# Reshaping a minibinder for a HEPN domain-containing protein

A tyrosine on a loop of the target offers a binder both a broad aromatic ring and a hydroxyl for hydrogen bonding. The target is a HEPN domain-containing protein from the FCB group of bacteria, and its partner is a 94-residue minibinder.

Target sequence: MLVRQWISRAENDLLHVRNTLAAQEIPWDTICFHSQQAAEKYLKAVLVFYAQPVPRTHDLEHLLGMVGQWIPQIQAQREALRWLTTFAVASRYPVETVEVADEPQGRRSLDIAQAIRRDCRAYLMELEPTLFDQSTAPPASCPSSSA

Starting binder: SKKNAADIINARLRRDSKIILHVLYAAIVAAEQDPEAELTEEELIKDAEHLLIRLKEQYGIKDDSPKGKIVQALYDAFAADPEAFYEATKGLLQ

Backbone model:
């Protein structure tokens, strides 16, 4: 399923972060980048779940505007997501006058990504638990009633 | 004996603006150097805004400050027409 693919790719970004944090020398800009990517992919997973177009964008504030009505608590993260977006852009545009990310920025980036992950997973789990249980291959829907 | 105070003030203002211009121009150059990019002009303009967020954080520039208003004014002019902005301002970097 496409939703599961977006979630799996987001989890791969967070795996990159965990492995990078275990390194002797930590490239904090890499931590920021993959944290932004994980948040982006989780927001896109929600769009796919609702059969919405998935824009080609790294702008997390824009994606929040599209999904925030379904997950209202995530709207409190608007400024944080605008800030986190800058690290995907900075990774693409290595401008000498803009400094490379430091440890506080890397840790904040990961905290934001994990907050987005928690809210998106909790929301999707409530609506479609089978997205997170691939070993049992259950039916698509169907509590109760007639089936 | 008299220095041209206006020239000294103008040189100072140009120096403050040059860092902002450097960021805005780098967004154009980087987009041109990435052949896999499918960036529209609109997306490039948004990327430049995000780079300026990084710059403002780095220098402690608050949006309501005089420098923050200068950043916003330059960004607005860039966003209206990046090529015209470049042509009008390139002499400030040379």
């Amino acid at each position: 399923m496409l939703v599961r693919q977006w979630i799996s790719r987001a989890e791969n970004d967070l795996l990159h972060v965990r492995n990078t944090l275990a390194a002797q020398e930590i490239p904090w800009d890499t931590i920021c980048f993959h944290s932004q990517q994980a948040a982006e992919k989780y927001l896109k997973a929600v769009l796919v779940f609702y059969a919405q177009p998935v824009p080609r964008t790294h702008d997390l504030e824009h994606l929040l505007g599209m999904v925030g009505q379904w997950i209202p608590q995530i709207q409190a993260q608007r400024e944080a997501l605008r800030w986190l977006t800058t690290f995907a852009v900075a990774s693409r545009y290595p401008v000498e006058t803009v400094e490379v990310a430091d440890e506080p920025q890397g840790r904040r980036s990961l905290d934001i990504a994990q907050a987005i992950r928690r809210d998106c997973r909790a929301y999707l789990m409530e609506l479609e638990p089978t997205l997170f249980d691939q070993s049992t291959a259950p039916p698509a829907s169907c509590p109760s009633s007639s089936a | 004996s008299k220095k041209n105070a206006a020239d000294i003030i103008n040189a100072r203002l140009r120096r403050d603006s040059k860092i902002i211009l450097h960021v805005l121009y780098a967004a154009i150059v980087a987009a041109e150097q990435d052949p896999e990019a499918e960036l529209t002009e609109e997306e490039l303009i948004k990327d430049a805004e995000h780079l300026l967020i990084r710059l403002k954080e780095q220098y402690g520039i608050k949006d309501d400050s005089p420098k923050g208003k200068i950043v916003q004014a330059l960004y607005d002019a860039f966003a209206a027409d990046p090529e015209a902005f470049y042509e009008a301002t390139k002499g400030l970097l040379q």

That tyrosine, target Tyr93, meets the binder's first two helices, and the second also runs along a helical stretch from target Arg82 to Val89. Below, residues belong to the binder unless marked as the target's. All structures and outcomes here are computed predictions, and none has been tested by experiment.

## 1. Glu38 to Asp and Leu44 to His

Against the target, this candidate is predicted to perform on a par with the starting design. The shorter aspartate drops the loop's salt bridge to target Arg56. On the second helix, histidine turns a faint contact with target Tyr93 into packing and a hydrogen bond, though Ala27 loses that ring. Gains and losses may cancel, and neither substitution is kept.

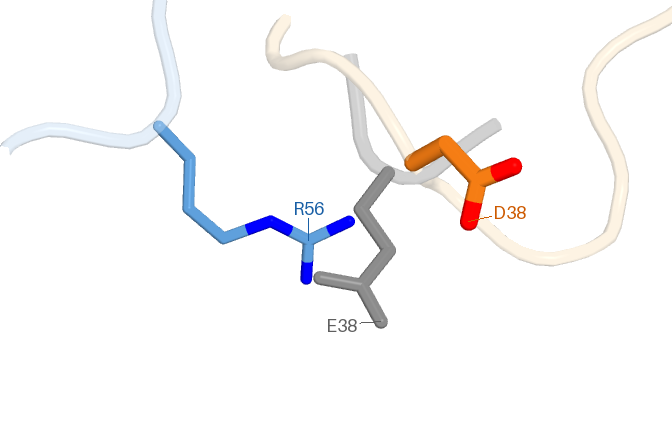
Glu38 to Asp beside target Arg56, with the old side chain gray, the new one orange and the target's residues blue. Throughout, dashed lines are the polar contacts of just the one model drawn; only those that persist from model to model count as bonds in the text.

## 2. Ala37 to Leu and Ile53 to Ala

This variant is expected to engage the target less strongly than the starting design. Leu37 gives its loop a new contact with target Tyr93, but trimming Ile53 removes most of its packing against target Arg82 and Thr86. The salt bridge from Glu49 to target Arg82 also goes. These second-helix losses plausibly outweigh the gain, although neither substitution is tried alone.

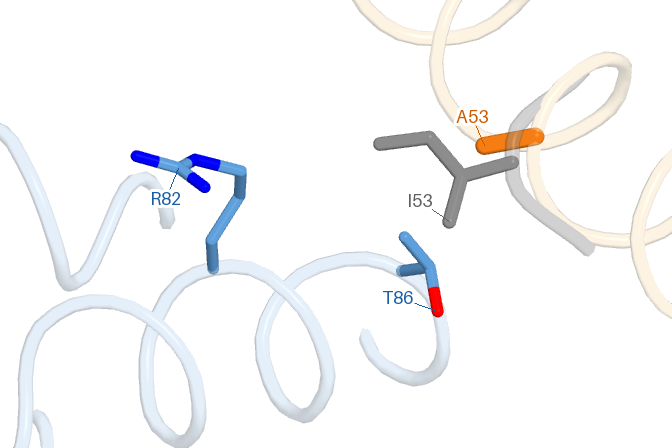
Ile53 to Ala beside target Arg82 and Thr86.

## 3. Arg54 to Gln

The computed verdict is that this substitution strongly destabilizes binding. Arg54 stretches from the second helix across target Thr86, Phe87 and Val98, and with glutamine the binder cannot be reliably placed. Arginine offers a long packing surface as well as a charge, and either may be missed.

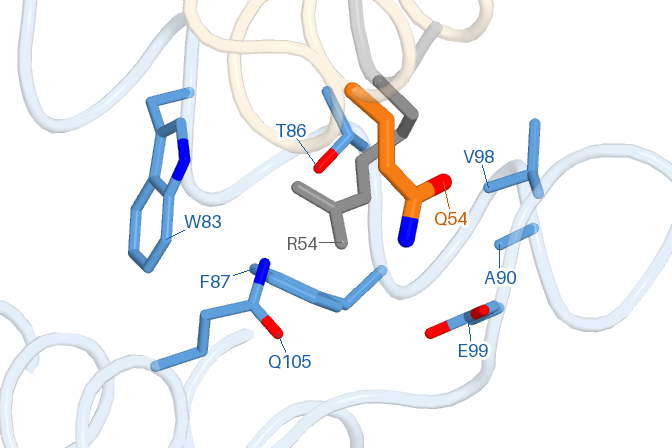
Arg54 to Gln among target residues including Thr86, Phe87 and Val98.

## 4. His50 to Phe

In the prediction, this substitution helps binding. Phenylalanine keeps histidine's contacts from the second helix to target Thr85, Thr86 and Val89, and also reaches target Asp59. Elsewhere, Glu43 gains a salt bridge to target Arg56. The larger, less polar ring probably suits the methyl groups of valine and threonine. This becomes the best design so far.

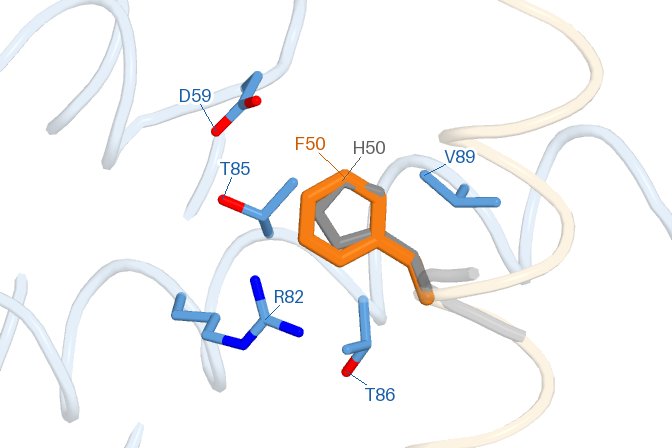
His50 to Phe with target Asp59, Arg82, Thr85, Thr86 and Val89.

## 5. Asp34 to Arg

This form is predicted to perform worse than the best design so far. Asp34, a loop residue, pairs with target Arg92 in the starting design but by now has no stable partner. Arginine puts a positive charge near that same target residue, so repulsion is a likely cause. The bridge from Glu43 to target Arg56 is also lost.

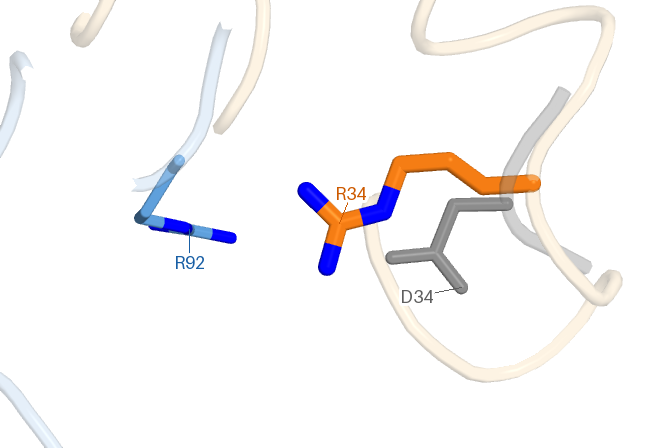
Asp34 to Arg near target Arg92, with the old binder overlaid on the new pose.

## 6. Leu39 to Glu

This variant is expected to engage the target far more strongly than the best design so far. Leu39, in the loop, simply rests against target Arg92, whereas glutamate forms a salt bridge with it. Arg54 also picks up target Ala90.

The charge pairing appears to outweigh several losses: the bridge from Glu43 to target Arg56, and both Asp47's hydrogen bond and Leu51's contact with target Tyr93. Glu39 is carried forward alongside Phe50.

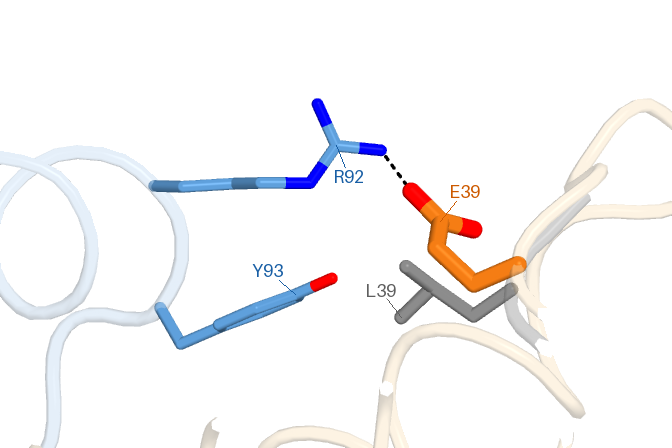
Leu39 to Glu beside target Arg92 and Tyr93.

## 7. Gln33 to Ala

The modelled verdict is neutral for binding. Neither side chain at this first-helix position holds a contact with the target, and Arg54 lets go of target Ala90 at no evident cost. Gln33 stays.

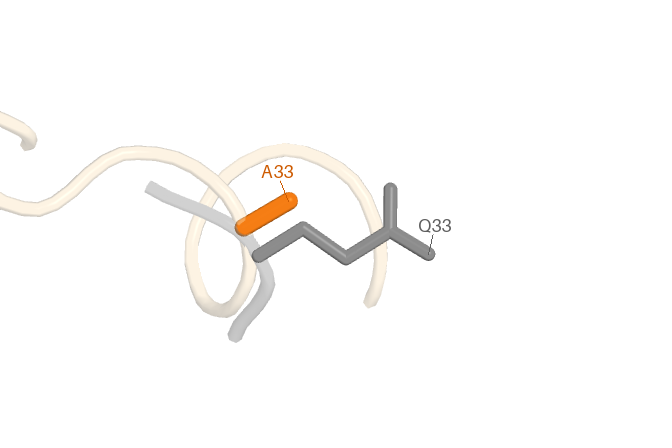
Gln33 to Ala, with no target residue close enough to draw.

## 8. Ala11 to Glu

This substitution neither helps nor hurts predicted binding. Position 11, on the first helix, has no lasting target contact before or after, so the added charge presumably finds no partner. It is not kept.

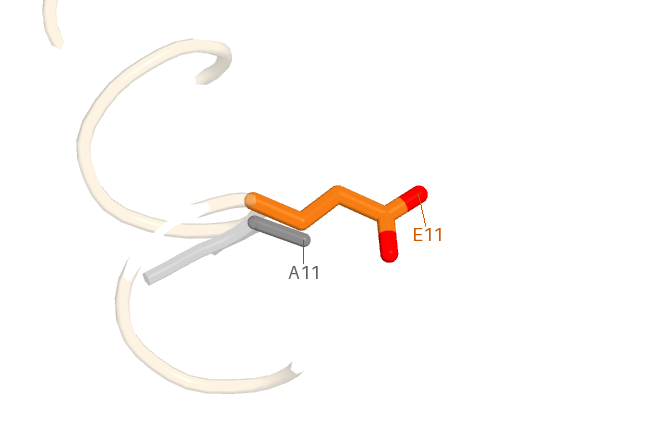
Ala11 to Glu, with no target residue near enough to show.

## 9. Asp47 to His

This form is predicted to perform far worse than the best design so far. Asp47, on the second helix, lies against target Val89 and Tyr93, and histidine keeps only the valine. Ala27 also loses target Tyr93, and the bridge from Glu39 to target Arg92 breaks. New contacts from Ala26 to target Val95 and Lys46 to target Asp59 do not compensate. The bulkier ring may unsettle the fit around the target's loop.

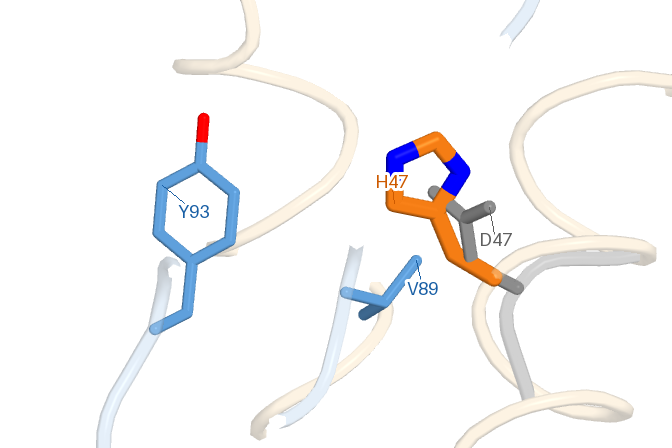
Asp47 to His beside target Val89 and Tyr93.

## 10. Leu44 to Phe

This variant is expected to bind far less strongly than the best design so far. Phenylalanine presses against target Tyr93, which leucine only grazes. Asp47 gains a hydrogen bond to that tyrosine, and Ala26 reaches target Val95. However, Ala27 loses the tyrosine, and Arg54 loses its hydrogen bond to target Thr86 and its contact with target Ala90. A closer local contact may come at the expense of the wider fit.

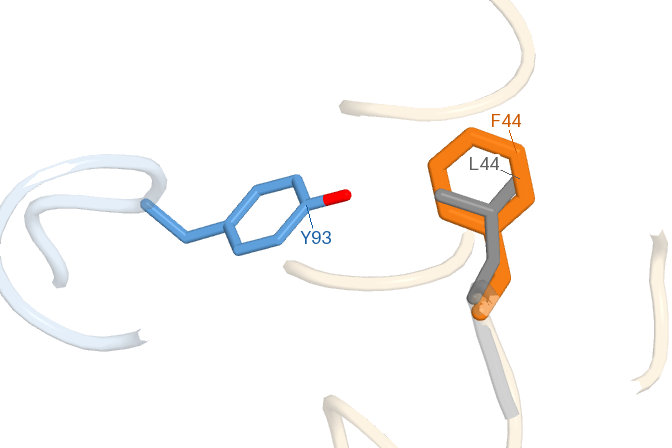
Leu44 to Phe beside target Tyr93.

## 11. Glu39 to Asn and Leu44 to Ile

The computed verdict on this pair is strongly destabilizing. Short, neutral asparagine cannot keep the salt bridge to target Arg92, and isoleucine gives up the light touch on target Tyr93. Ala27 and Arg54 suffer the same losses as in candidate 10. New salt bridges from Lys46 to target Asp59 and Asp47 to target Arg92 do not rescue the design, and either substitution could be responsible.

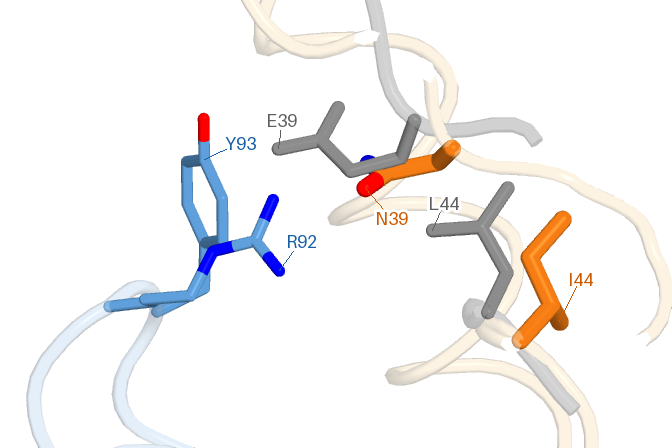
Glu39 to Asn and Leu44 to Ile with target Arg92 and Tyr93.

## 12. Glu39 to Gln and Asp47 to Leu

Together, these substitutions badly hurt predicted binding. Glutamine has glutamate's length without its charge and leaves target Arg92, while Leu47 holds target Val89 but not Tyr93. Ala27, Phe50 and Arg54 also lose interactions, although His22, Ala26 and Asp34 gain some. The removal of either acid may contribute.

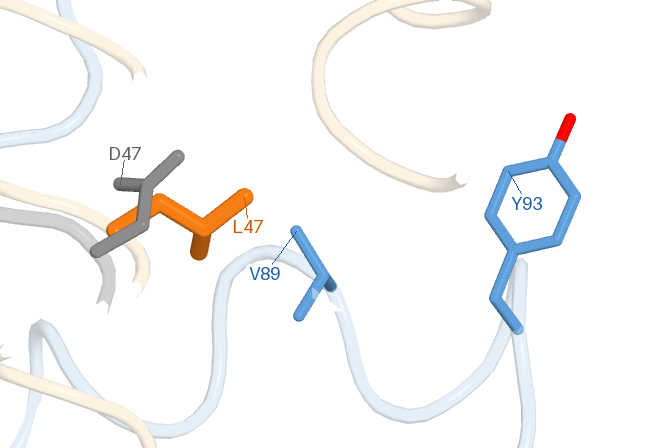
Asp47 to Leu beside target Val89 and Tyr93.

## 13. Asn10 to Asp and Asp63 to Glu

This form is predicted to perform on a par with the best design so far. Position 10 on the first helix and position 63 in a loop make no persistent target contact in either version, which fits the result. Neither substitution is retained.

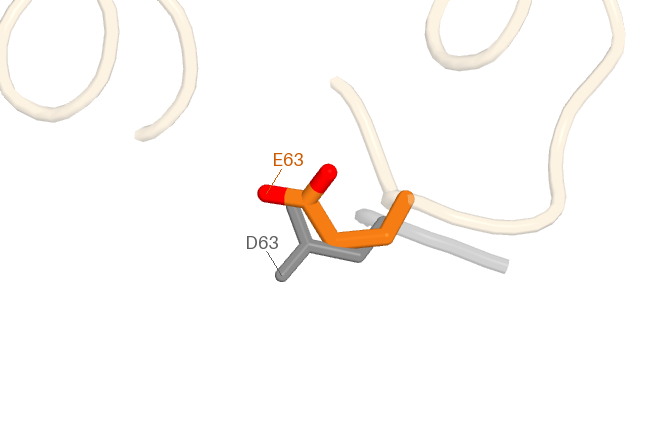
Asp63 to Glu, with no target residue within drawing range.

## 14. Leu55 to Trp

This variant is expected to engage the target less strongly than the best design so far. Leu55, on the second helix, only brushes target Thr97 and Val98, while tryptophan lies against both. The contacts do not explain the decline.

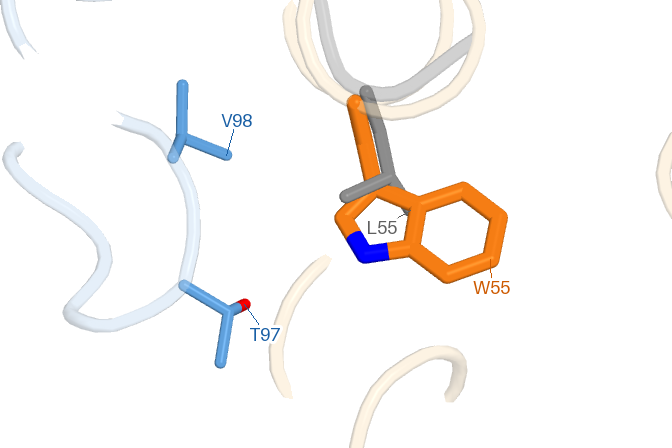
Leu55 to Trp beside target Thr97 and Val98.

## 15. Arg54 to Trp and Glu57 to Ala

The modelled verdict is strongly destabilizing for binding. Tryptophan keeps arginine's packing and adds target Val95 and Val100, trading the hydrogen bond to target Thr86 for one to the backbone of target Val100. A helical turn away, alanine gives up Glu57's hydrogen bond and most of its contact with target Trp83.

Asp47, Leu51 and Gln58 gain interactions, but the first helix loses contacts with target Tyr93 and Thr97. The cost cannot be assigned to one substitution.

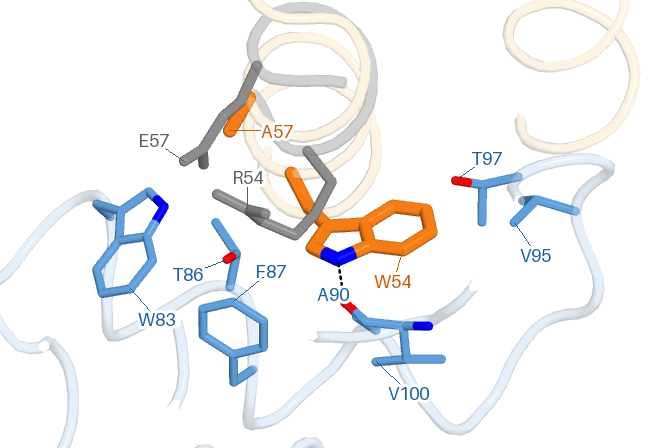
Arg54 to Trp and Glu57 to Ala among target residues including Trp83, Thr86, Phe87 and Val100.

## 16. Glu32 to Gln and Ala77 to Glu

In the prediction, this pair helps binding. Neither position 32 on the first helix nor position 77 on the third holds onto the target, before or after. Elsewhere, Asp16, Ile20 and Val23 gain contacts with target Thr97, Val98 and Val95 respectively, while Ala30 loses target Tyr93 and Arg54 loses target Ala90. The benefit seems indirect and its source is unclear. Both substitutions join the best design so far.

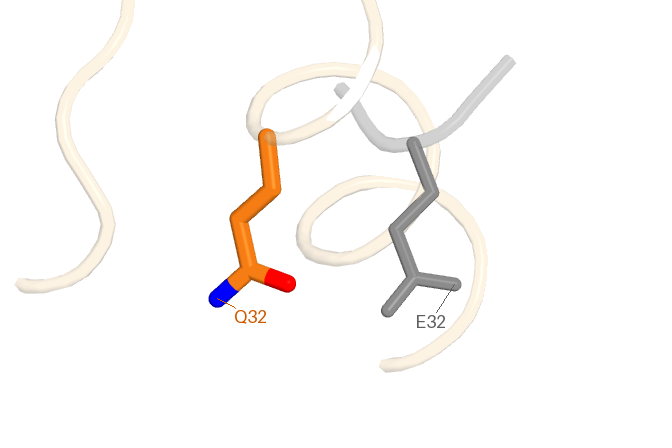
Glu32 to Gln, with the old binder overlaid on the new pose and no target residue close enough to draw.

## 17. Arg54 to Asp

This form is predicted to perform far worse than the best design so far. Arginine spans target Thr86, Phe87 and Val98, whereas the short, acidic replacement yields no trustworthy bound arrangement. As with glutamine, the loss of reach or positive charge may be the cause.

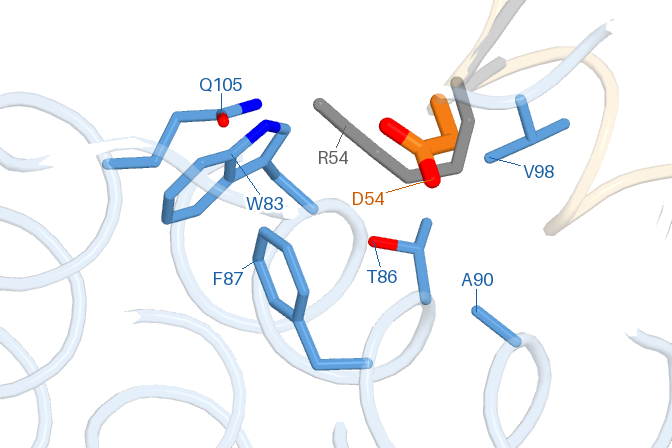
Arg54 to Asp among target residues including Thr86, Phe87 and Val98.

## 18. Glu39 to Gln and Glu43 to Lys

This variant is expected to bind far less strongly than the best design so far. Gln39 loses the salt bridge to target Arg92, and Lys43, on the second helix, loses a marginal contact with target Arg56. The binder shifts, giving up the contacts gained in candidate 16 for others through Ala26, Ala30 and Asp34. Making this region more positive probably suits the target's arginines poorly.

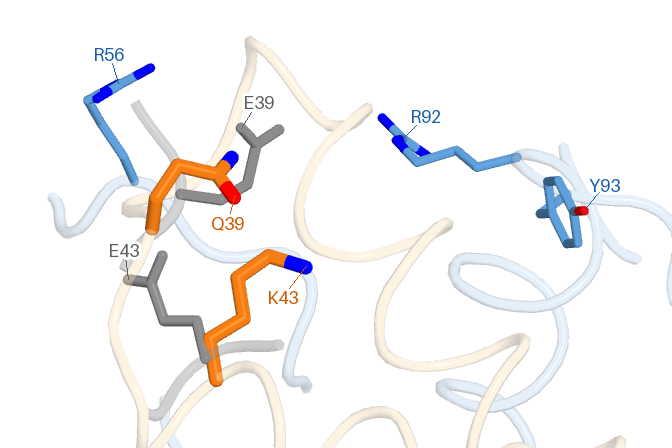
Glu39 to Gln and Glu43 to Lys with target Arg56, Arg92 and Tyr93.

## What this target wants from a binder

The best design overall is candidate 16, which carries Glu32 to Gln, Leu39 to Glu, His50 to Phe and Ala77 to Glu. It is predicted to bind far better than the starting design, with a confidently modelled interface.

Final binder: SKKNAADIINARLRRDSKIILHVLYAAIVAAQQDPEAEETEEELIKDAEFLLIRLKEQYGIKDDSPKGKIVQALYDEFAADPEAFYEATKGLLQ

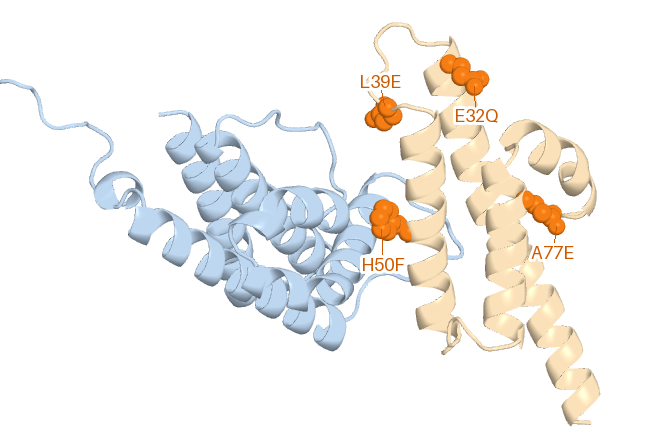
The final complex, with the target pale blue, the binder pale orange and side chains that differ from the start as orange spheres.

The predictions favor an acidic loop facing the target's arginines, above all Glu39 against target Arg92, with Glu38 against target Arg56. On the second helix, they favor a nonpolar aromatic ring at position 50 over target Thr85, Thr86 and Val89, arginine at 54 across target Thr86, Phe87 and Val98, and a small aspartate at 47 beside target Tyr93. Ile53 and Glu57 look worth keeping, though each is replaced only in a pair. Aliphatic side chains on the first helix complete the fit against target Tyr93, Val95 and Val98.

The predictions disfavor positive charge near target Arg92, neutral residues at 39, shorter side chains at 54, phenylalanine at 44 and tryptophan at 55. Those last two each add packing yet weaken predicted binding, so a new contact is best judged together with the rest of the interface.